# A minibinder against a bacterial nitroreductase

The starting design is a 69-residue minibinder with an acidic N-terminal tail and three helices, set against a bacterial nitroreductase.

Target: MAGEPSAQPPPRGLARFLMRAPIWLYRLGLGWLLGKRFLLLTHTGRKTGRPRQNVLEVVRHDRPTGVYIVASGWGEKSQWFRNIQKTPEVLIQVGSRRMEATTVRLSPAEGQRELLDYSRRYPFAFRAITRRMLGQAVPATEQECLRLAQWVPLMALRTKQRKL

Starting binder: EDEDEDEEYDPFVVLQFLAYLYERFKKDGASDEALELVKFYVKTIAKAFPDDDSVDDFIKLFLKEMDEQ

Predicted structure:
């Protein structure tokens, strides 16, 4: 049985509040609590043109280039992933900092390297995503990370450089 | 169907967020009450997705590796 996200109607009451809390933290100016480990993505709906938001885990932040690497545990079916294929220009918020960015999909080889590095920095999160996507926790080997990269799209969010 | 709604109620991202908070709270020496609040949050999410095997697997892994030390 696949461990995919529920497509059920939204939960109500306390559960609804708790499911939306990460977005609320950013909206209330409390994004600093999530440090650089998460970001709020604002993307453009492919049919409506309206802004949509969701929270993504940061796989890596490359300080010299200003690039953020993110992953989707839902593969290509997620709404945010489909939306950015049409409109790659997005806004991201990391901590309290808001930035414009353009999204680019990583190759499987690039994703493999990012997942290997991710496993060393966040071993619990790596085991959790492998259990979800591969059906069991796997060691962080080159072979397993390449396999995982086939199922977990990684995206580079290239922030707008102010400079010149 | 899926239009471009942000109504994807994905418990996995929330659970990753909670695991991050729990780890930070333990590292920073947070009170037992704060740690229990995070665990309550985790369990409340689990109850909202009772048929999701990945949520159940996550919670078992979380309790084994993050809570028990």
């Amino acid at each position: 049985m696949a461990g995919e996200p529920s497509a059920q109607p939204p939960p109500r009451g306390l559960a609804r509040f708790l499911m939306r809390a990460p977005i609320w933290l950013y909206r209330l100016g409390l994004g600093w609590l999530l440090g650089k480990r998460f970001l709020l993505l604002t993307h453009t709906g492919r049919k409506t043109g309206r802004p949509r938001q969701n929270v993504l885990e940061v796989v890596r932040h490359d300080r010299p280039t200003g690039v953020y690497i993110v992953a989707s545990g839902w593969g290509e079916k997620s709404q945010w992933f489909r939306n950015i294929q049409k409109t790659p220009e997005v806004l991201i918020q990391v901590g309290s900092r808001r930035m414009e960015a353009t999204t680019v999909r990583l190759s499987p080889a690039e994703g493999q390297r990012e997942l290997l590095d991710y496993s060393r920095r966040y071993p619990f999160a790596f085991r959790a995503i492998t259990r979800r996507m591969l059906g069991q926790a796997v060691p962080a080997t080159e072979q397993e990370c390449l396999r995982l990269a086939q199922w977990v799209p990684l995206m580079a969010l290239r922030t707008k450089q102010r400079k010149l | 169907e899926d239009e471009d709604e942000d109504e994807e109620y994905d418990p996995f991202v929330v659970l990753q967020f909670l695991a991050y908070l729990y780890e930070r709270f333990k590292k920073d020496g947070a009170s037992d009450e704060a740690l229990e609040l995070v665990k309550f949050y985790v369990k409340t999410i689990a109850k909202a997705f009772p048929d999701d095997d990945s949520v159940d697997d996550f919670i078992k892994l979380f309790l084994k590796e993050m809570d028990e030390q």

The binder's tail lies along the target's K47, R52 and Q79. Helix 1 spans a largely hydrophobic surface that includes target M19, L34, F38 and I129. Helix 2 rests against target L14, L18 and M19, and helix 3 follows the target helix running from F124 to R132. Every structure and effect on binding described here is computed rather than measured.

## Step 1: D2Y/Y20R

Binder D2 only grazes the target, while Y20 lies against target L34, R37 and F38. Predicted binding is weaker with the two mutations, and the starting design remains the running best. The new arginine loses target L34 and brings a positive charge close to target R37. Repulsion is a likely cause, though D2Y may contribute.

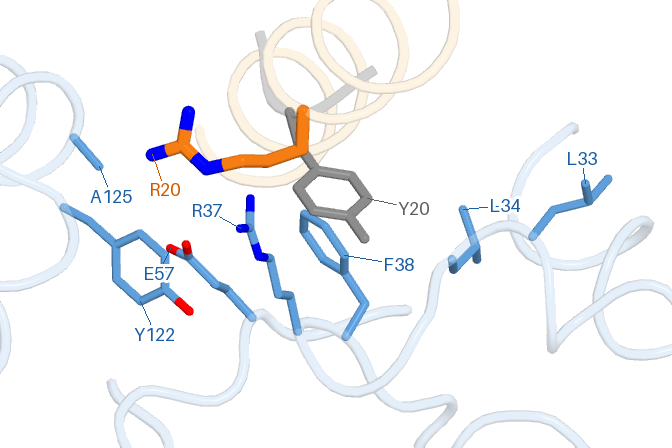
Y20R near target L34, R37 and F38, with the old side chain gray, the new one orange and target residues blue. The close-ups each come from a single predicted structure, whose polar contacts are dashed; some don't hold up in repeat predictions, and the text doesn't count them.

## Step 2: D10F/T44I

Binder D10 touches target W74 and forms a salt bridge with R132; T44 meets target L14 and L18. The variant is inferior by the score and is dropped. Phenylalanine reaches the same partners but cannot pair with the arginine's charge, and isoleucine keeps only L18. Either loss could be responsible.

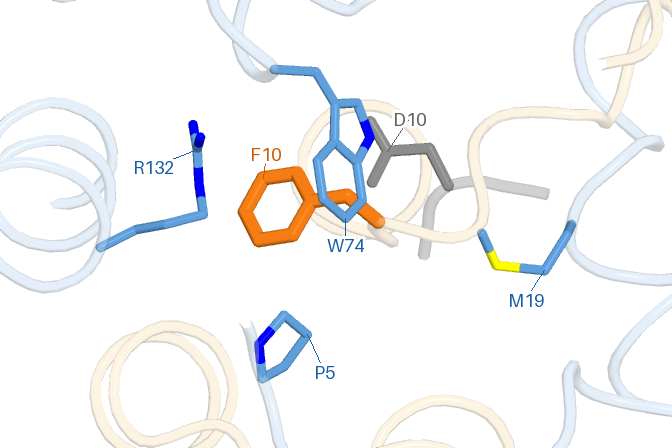
D10F beside target W74 and R132.

## Step 3: F17K/F40W

Binder F17 sits among target P22, L25, L34 and F38, and F40 touches target L14. These mutations are predicted to destabilize the complex and are discarded. Tryptophan adds target L18, but lysine loses L25 and L34. Placing a charge in so hydrophobic a patch probably costs the most, though the mutations are not tested separately.

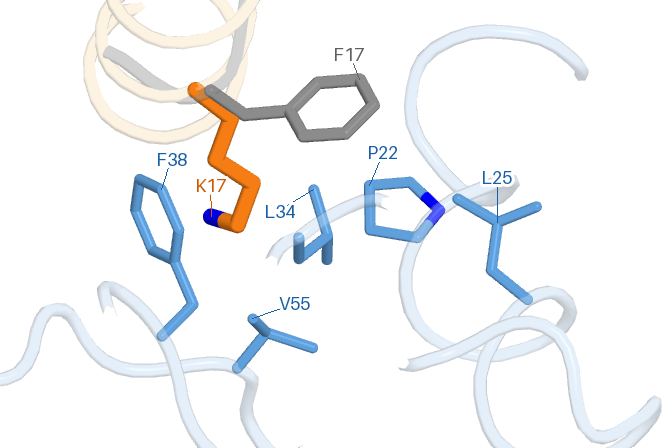
F17K among target P22, L25, L34, F38 and V55.

## Step 4: D2N/D4N

Binder D2 is peripheral, whereas D4 hydrogen-bonds to target K47 and T48 and pairs with R52. Predicted binding is essentially unchanged, so the running best stands. At position 4, asparagine trades that network for a backbone hydrogen bond to target Q79, suggesting that the tail has alternative ways to settle.

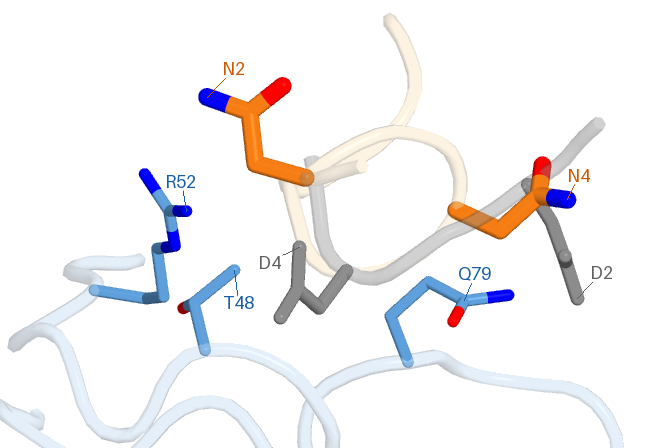
D2N/D4N with target T48, R52 and Q79, the old binder overlaid on the new pose.

## Step 5: L61D

Binder L61 contacts target F124, R127 and A128 from helix 3. The mutant scores about the same and is not kept. Aspartate retains F124 and forms a salt bridge with target R131, which may repay the lost hydrophobic contact.

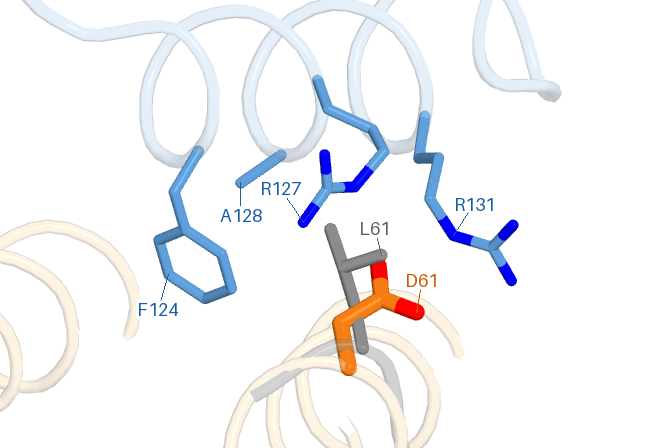
L61D facing target F124, R127, A128 and R131.

## Step 6: Y41M/F49S

Binder Y41 leans on target L18 and hydrogen-bonds to its backbone, while F49 touches target M19. By the model, the variant is about as likely to bind, and it is set aside. Methionine keeps L18 without the hydrogen bond, and serine loses contact. New bonds from binder E7 to target Q79 and W80 may compensate.

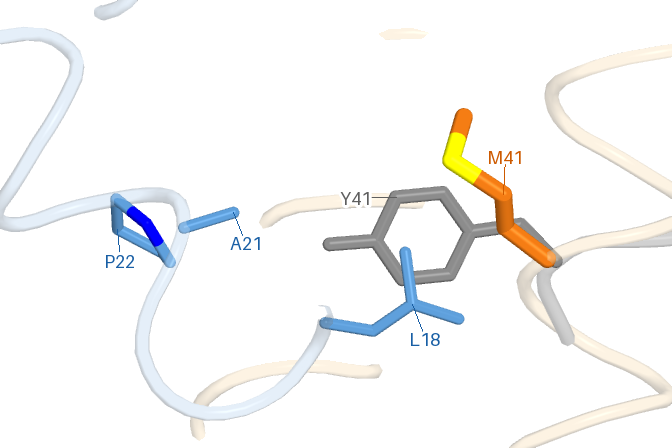
Y41M beside target L18, A21 and P22.

## Step 7: F12W/E65K

Binder F12 lies against target A128, I129 and R132, and E65 pairs with target R127. The predicted stability of the complex hardly moves, and neither mutation is retained. Tryptophan keeps A128 and I129 and exchanges R132 for A125, while lysine makes no lasting contact. The site seems to accept a larger ring, and the salt bridge appears dispensable.

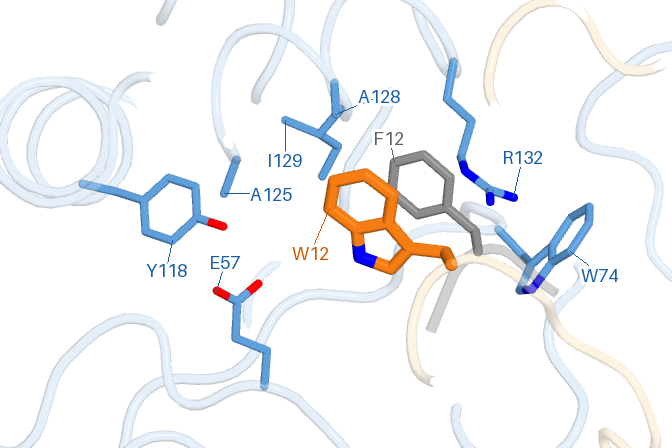
F12W near target A125, A128, I129 and R132.

## Step 8: D6F

Binder D6 brushes target R20 and R52. Its replacement makes no clear difference to the score, leaving the running best in place. The ring finds target P10, but contact between the two chains' N-terminal loops apparently adds little.

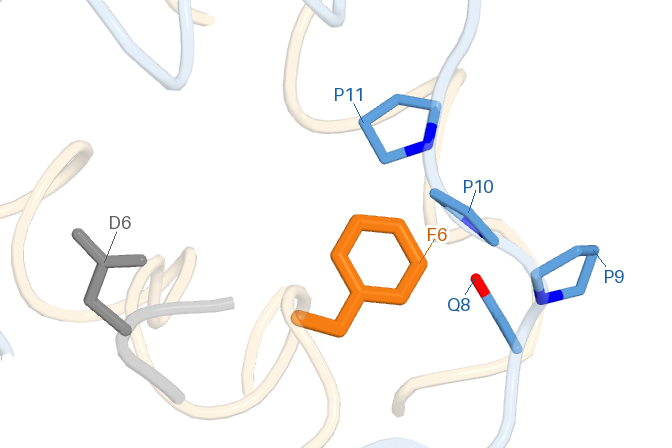
D6F near target P9, P10 and P11, with the old binder superposed on the new pose.

## Step 9: E7Y/Y9Q

Binder E7 has no consistent partner, and Y9 touches target P10, P11 and M19. Predicted binding is stronger, and this variant becomes the running best. The new tyrosine meets target R20 and I23 and hydrogen-bonds to the backbone of M19. Glutamine keeps M19 and hydrogen-bonds to the backbone of target V55, while binder V13 gains target F38 and L56. Together these contacts may seat the start of helix 1 more firmly.

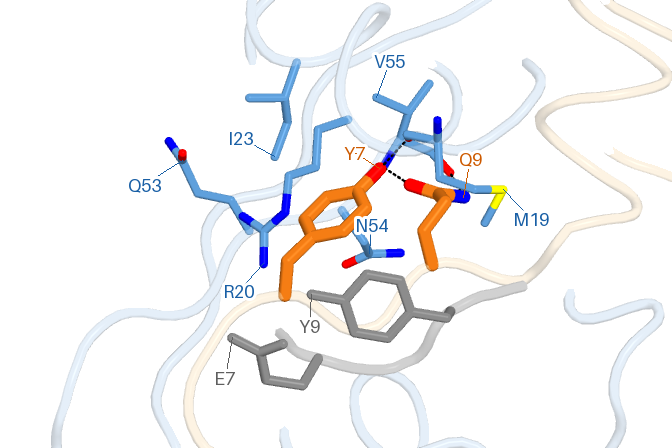
E7Y/Y9Q with target M19, R20, I23 and V55, the old binder overlaid on the new pose.

## Step 10: E3Q

In the running best, binder E3 pairs with target R52 and hydrogen-bonds to T48 and N83. The mutation is neutral by the score and is not carried forward. Glutamine moves to target K47, and binder D6 takes over the salt bridge with R52. The tail's acidic residues seem able to stand in for one another.

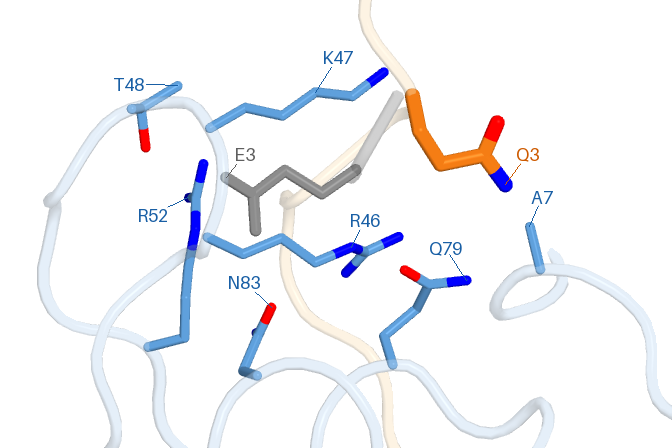
E3Q near target K47, T48, R52 and N83.

## Step 11: Y41W/D57G

Binder Y41 holds target L18 through contact and a backbone hydrogen bond; D57 pairs with target R131. Predicted binding stays level, and the running best is unchanged. Tryptophan preserves both interactions with L18 and adds target A21, while glycine hydrogen-bonds to R131 through its backbone. Small gains and losses may cancel.

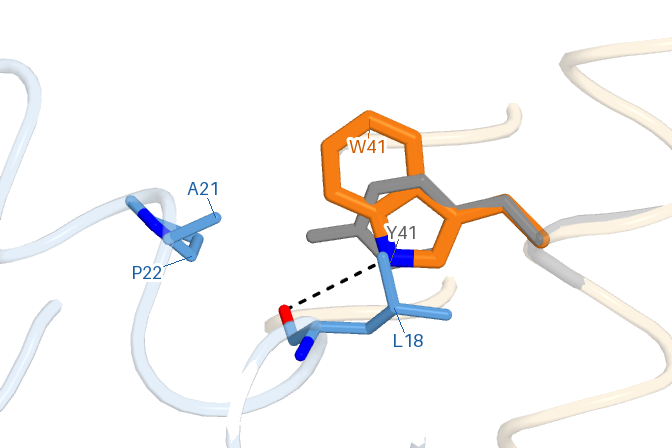
Y41W against target L18, A21 and P22.

## Step 12: F58L

Binder F58 rests on target F124 and A128. The mutation is predicted to stabilize the complex and joins the running best. Leucine shifts toward target R132, and binder Q16 gains a hydrogen bond to target E57. The smaller side chain may let helices 1 and 3 settle more closely, although several other contacts are lost.

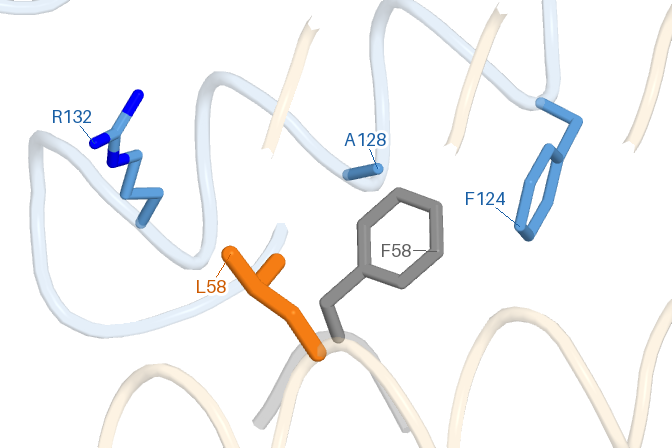
F58L beside target F124, A128 and R132.

## Step 13: Y7E

Binder Y7, which now touches target R20, reverts to its original glutamate. The design is no more or less likely to bind, by the model, so tyrosine stays. Glutamate forms a salt bridge with the same arginine. This tolerance suggests that Y9Q supplied most of the gain in step 9.

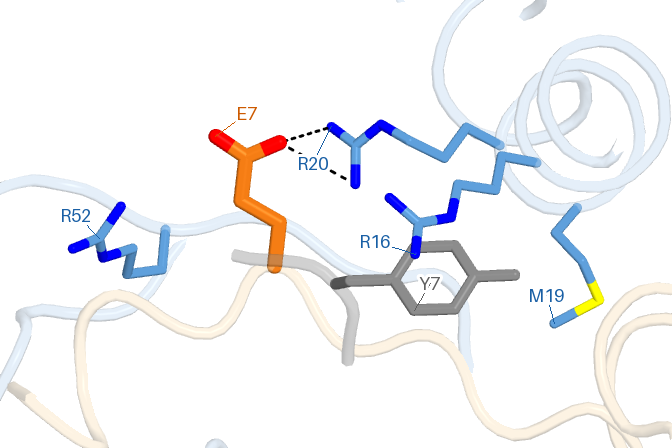
Y7E near target M19 and R20.

## Step 14: A48I/F62W

Binder A48 just reaches target A15, and F62 contacts target F124. Predicted binding is far weaker, and the pair is rejected. Isoleucine meets target A15 and M19, and tryptophan stays on F124. Elsewhere, binder F12 loses target I129, and binder Q16 loses its contact with target E57 and its hydrogen bond to Y118. Added bulk at one or both sites may pry helix 1 out of place.

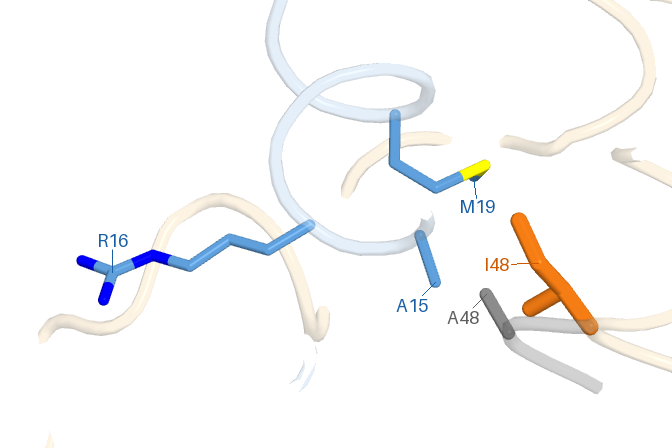
A48I facing target A15, R16 and M19.

## Step 15: Q16R/A19L

Binder Q16 lies against target F38 and hydrogen-bonds to E57 and Y118, while A19 makes no regular contact. The variant is superior by the score and becomes the running best. Arginine keeps F38 and Y118, reaches target A125 and forms a salt bridge with E57, which may outweigh its proximity to target R37. Leucine extends to target F124. Both changes look chemically suitable, but their shares cannot be separated.

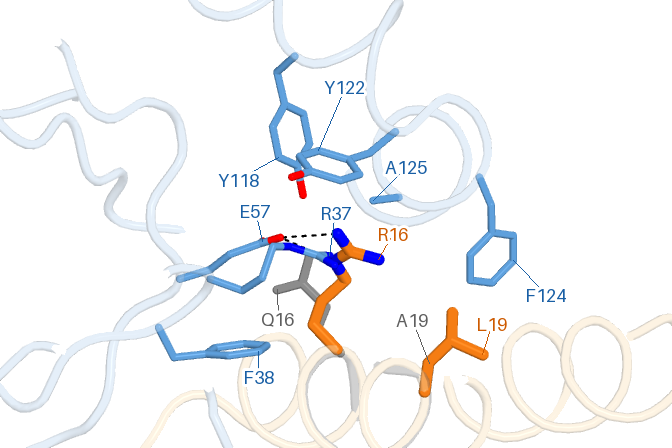
Q16R/A19L among target R37, F38, E57, Y118 and F124.

## Step 16: E5D/D10V

Binder E5 pairs with target R46 and R52, and D10 touches target W74 and pairs with R132. By the model, this variant is much less likely to bind, and it is dropped. The pose shifts: the new aspartate moves to target S78, Q79 and W80, valine loses contact, and binder Q9 releases target M19 and V55. As in step 2, removing D10 accompanies a decline, suggesting that it anchors the pose.

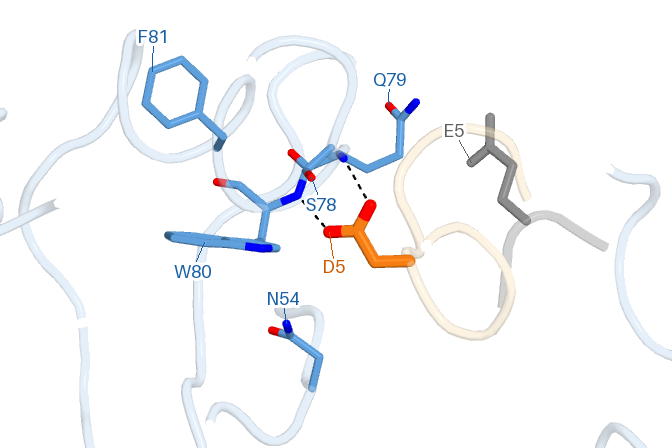
E5D near target S78, Q79 and W80, with the old binder superposed on the new pose.

## Step 17: E5R

This mutation reverses the charge of binder E5, the partner of target R46 and R52. Predicted binding is much the same, and glutamate is retained. Arginine finds no lasting partner, while binder E3 engages target G45, R46 and K47. The salt bridges of E5 thus seem replaceable, making D10V the likelier cause of the loss in step 16.

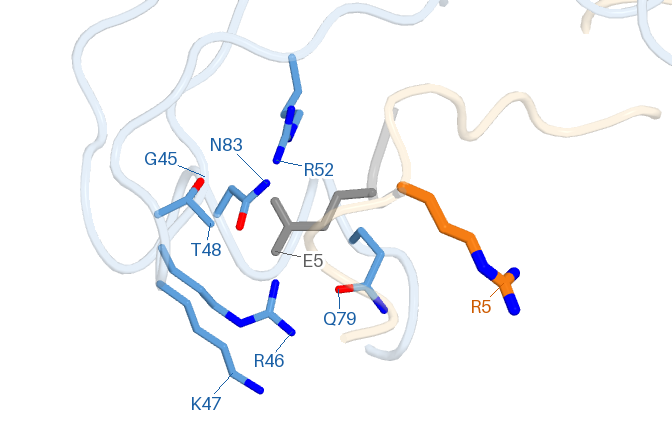
E5R near target R46, K47 and R52.

## Step 18: E3I

Binder E3 has no persistent contact in the current running best. The score shows no real change, and the mutation is left behind. Isoleucine only skims target R27, as might be expected of a mobile chain end.

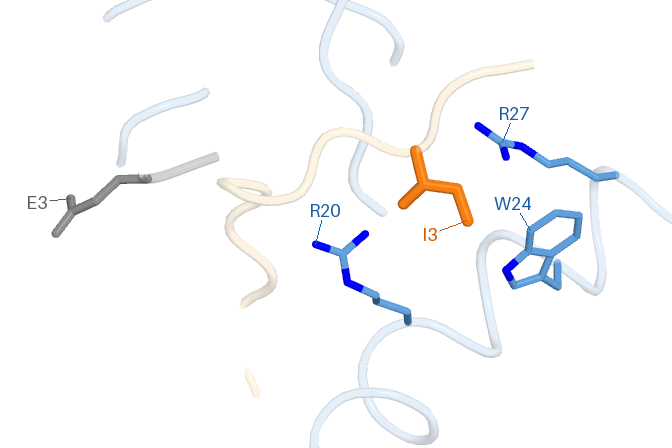
E3I near target R20, W24 and R27, the old binder overlaid on the new pose.

## Step 19: T44G/K47A

Binder T44 contacts target P10, L14, A15 and L18, and binder K47 touches target P9 and P10. The complex is predicted to be about equally stable, so the running best holds. Glycine makes only glancing contact, and alanine keeps P10. This edge of helix 2 appears to contribute little.

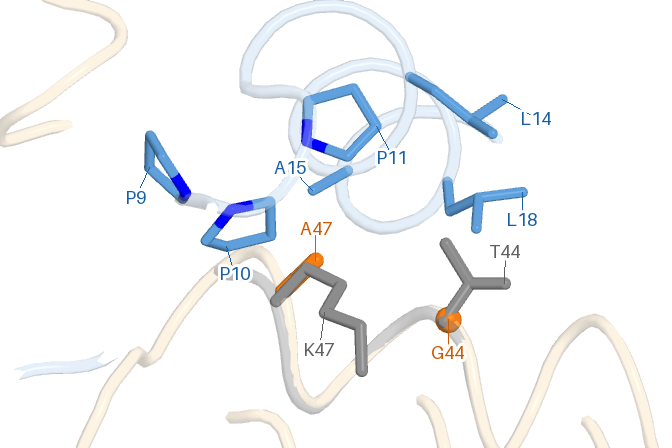
T44G/K47A opposite target P9, P10, L14, A15 and L18.

## The resulting design

The best design overall comes from step 15 and carries E7Y/Y9Q/Q16R/A19L/F58L. Its predicted binding is far stronger than that of the starting design, and its interface is modelled with confidence.

Final binder: EDEDEDYEQDPFVVLRFLLYLYERFKKDGASDEALELVKFYVKTIAKAFPDDDSVDDLIKLFLKEMDEQ

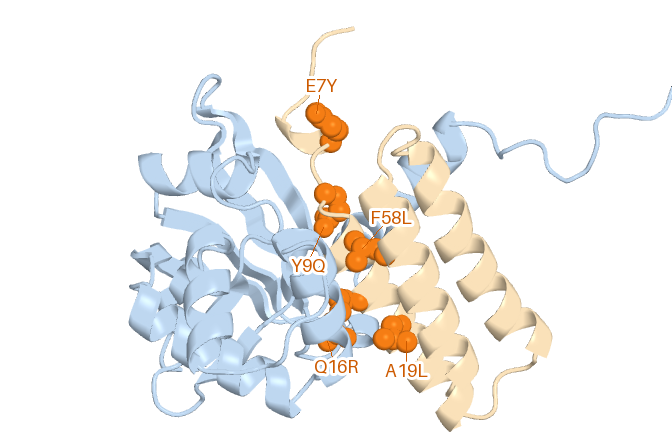
The final complex, with the target pale blue, the binder pale orange and side chains that differ from the start shown as orange spheres.

## What the predictions favor

The predictions favor an interface carried by helix 1 and the residues just before it. At binder position 9, they favor glutamine bonding to the backbone of target V55; at 10, aspartate paired with target R132; and at 16, arginine reaching target E57 and Y118. Hydrophobic side chains fill in around these: aromatics at binder 12, 17 and 20, facing target I129, L34 and F38, and leucine at 19 against target F124. On helix 3, leucine is preferred to phenylalanine at 58.

Binder positions 2 to 7 and the edge of helix 2 tolerate varied chemistry, and individual peripheral salt bridges seem replaceable. The changes to avoid, each inferred from paired mutations, are removing the acid at binder position 10, placing positive charge at 17 or 20, and enlarging 48 and 62 together.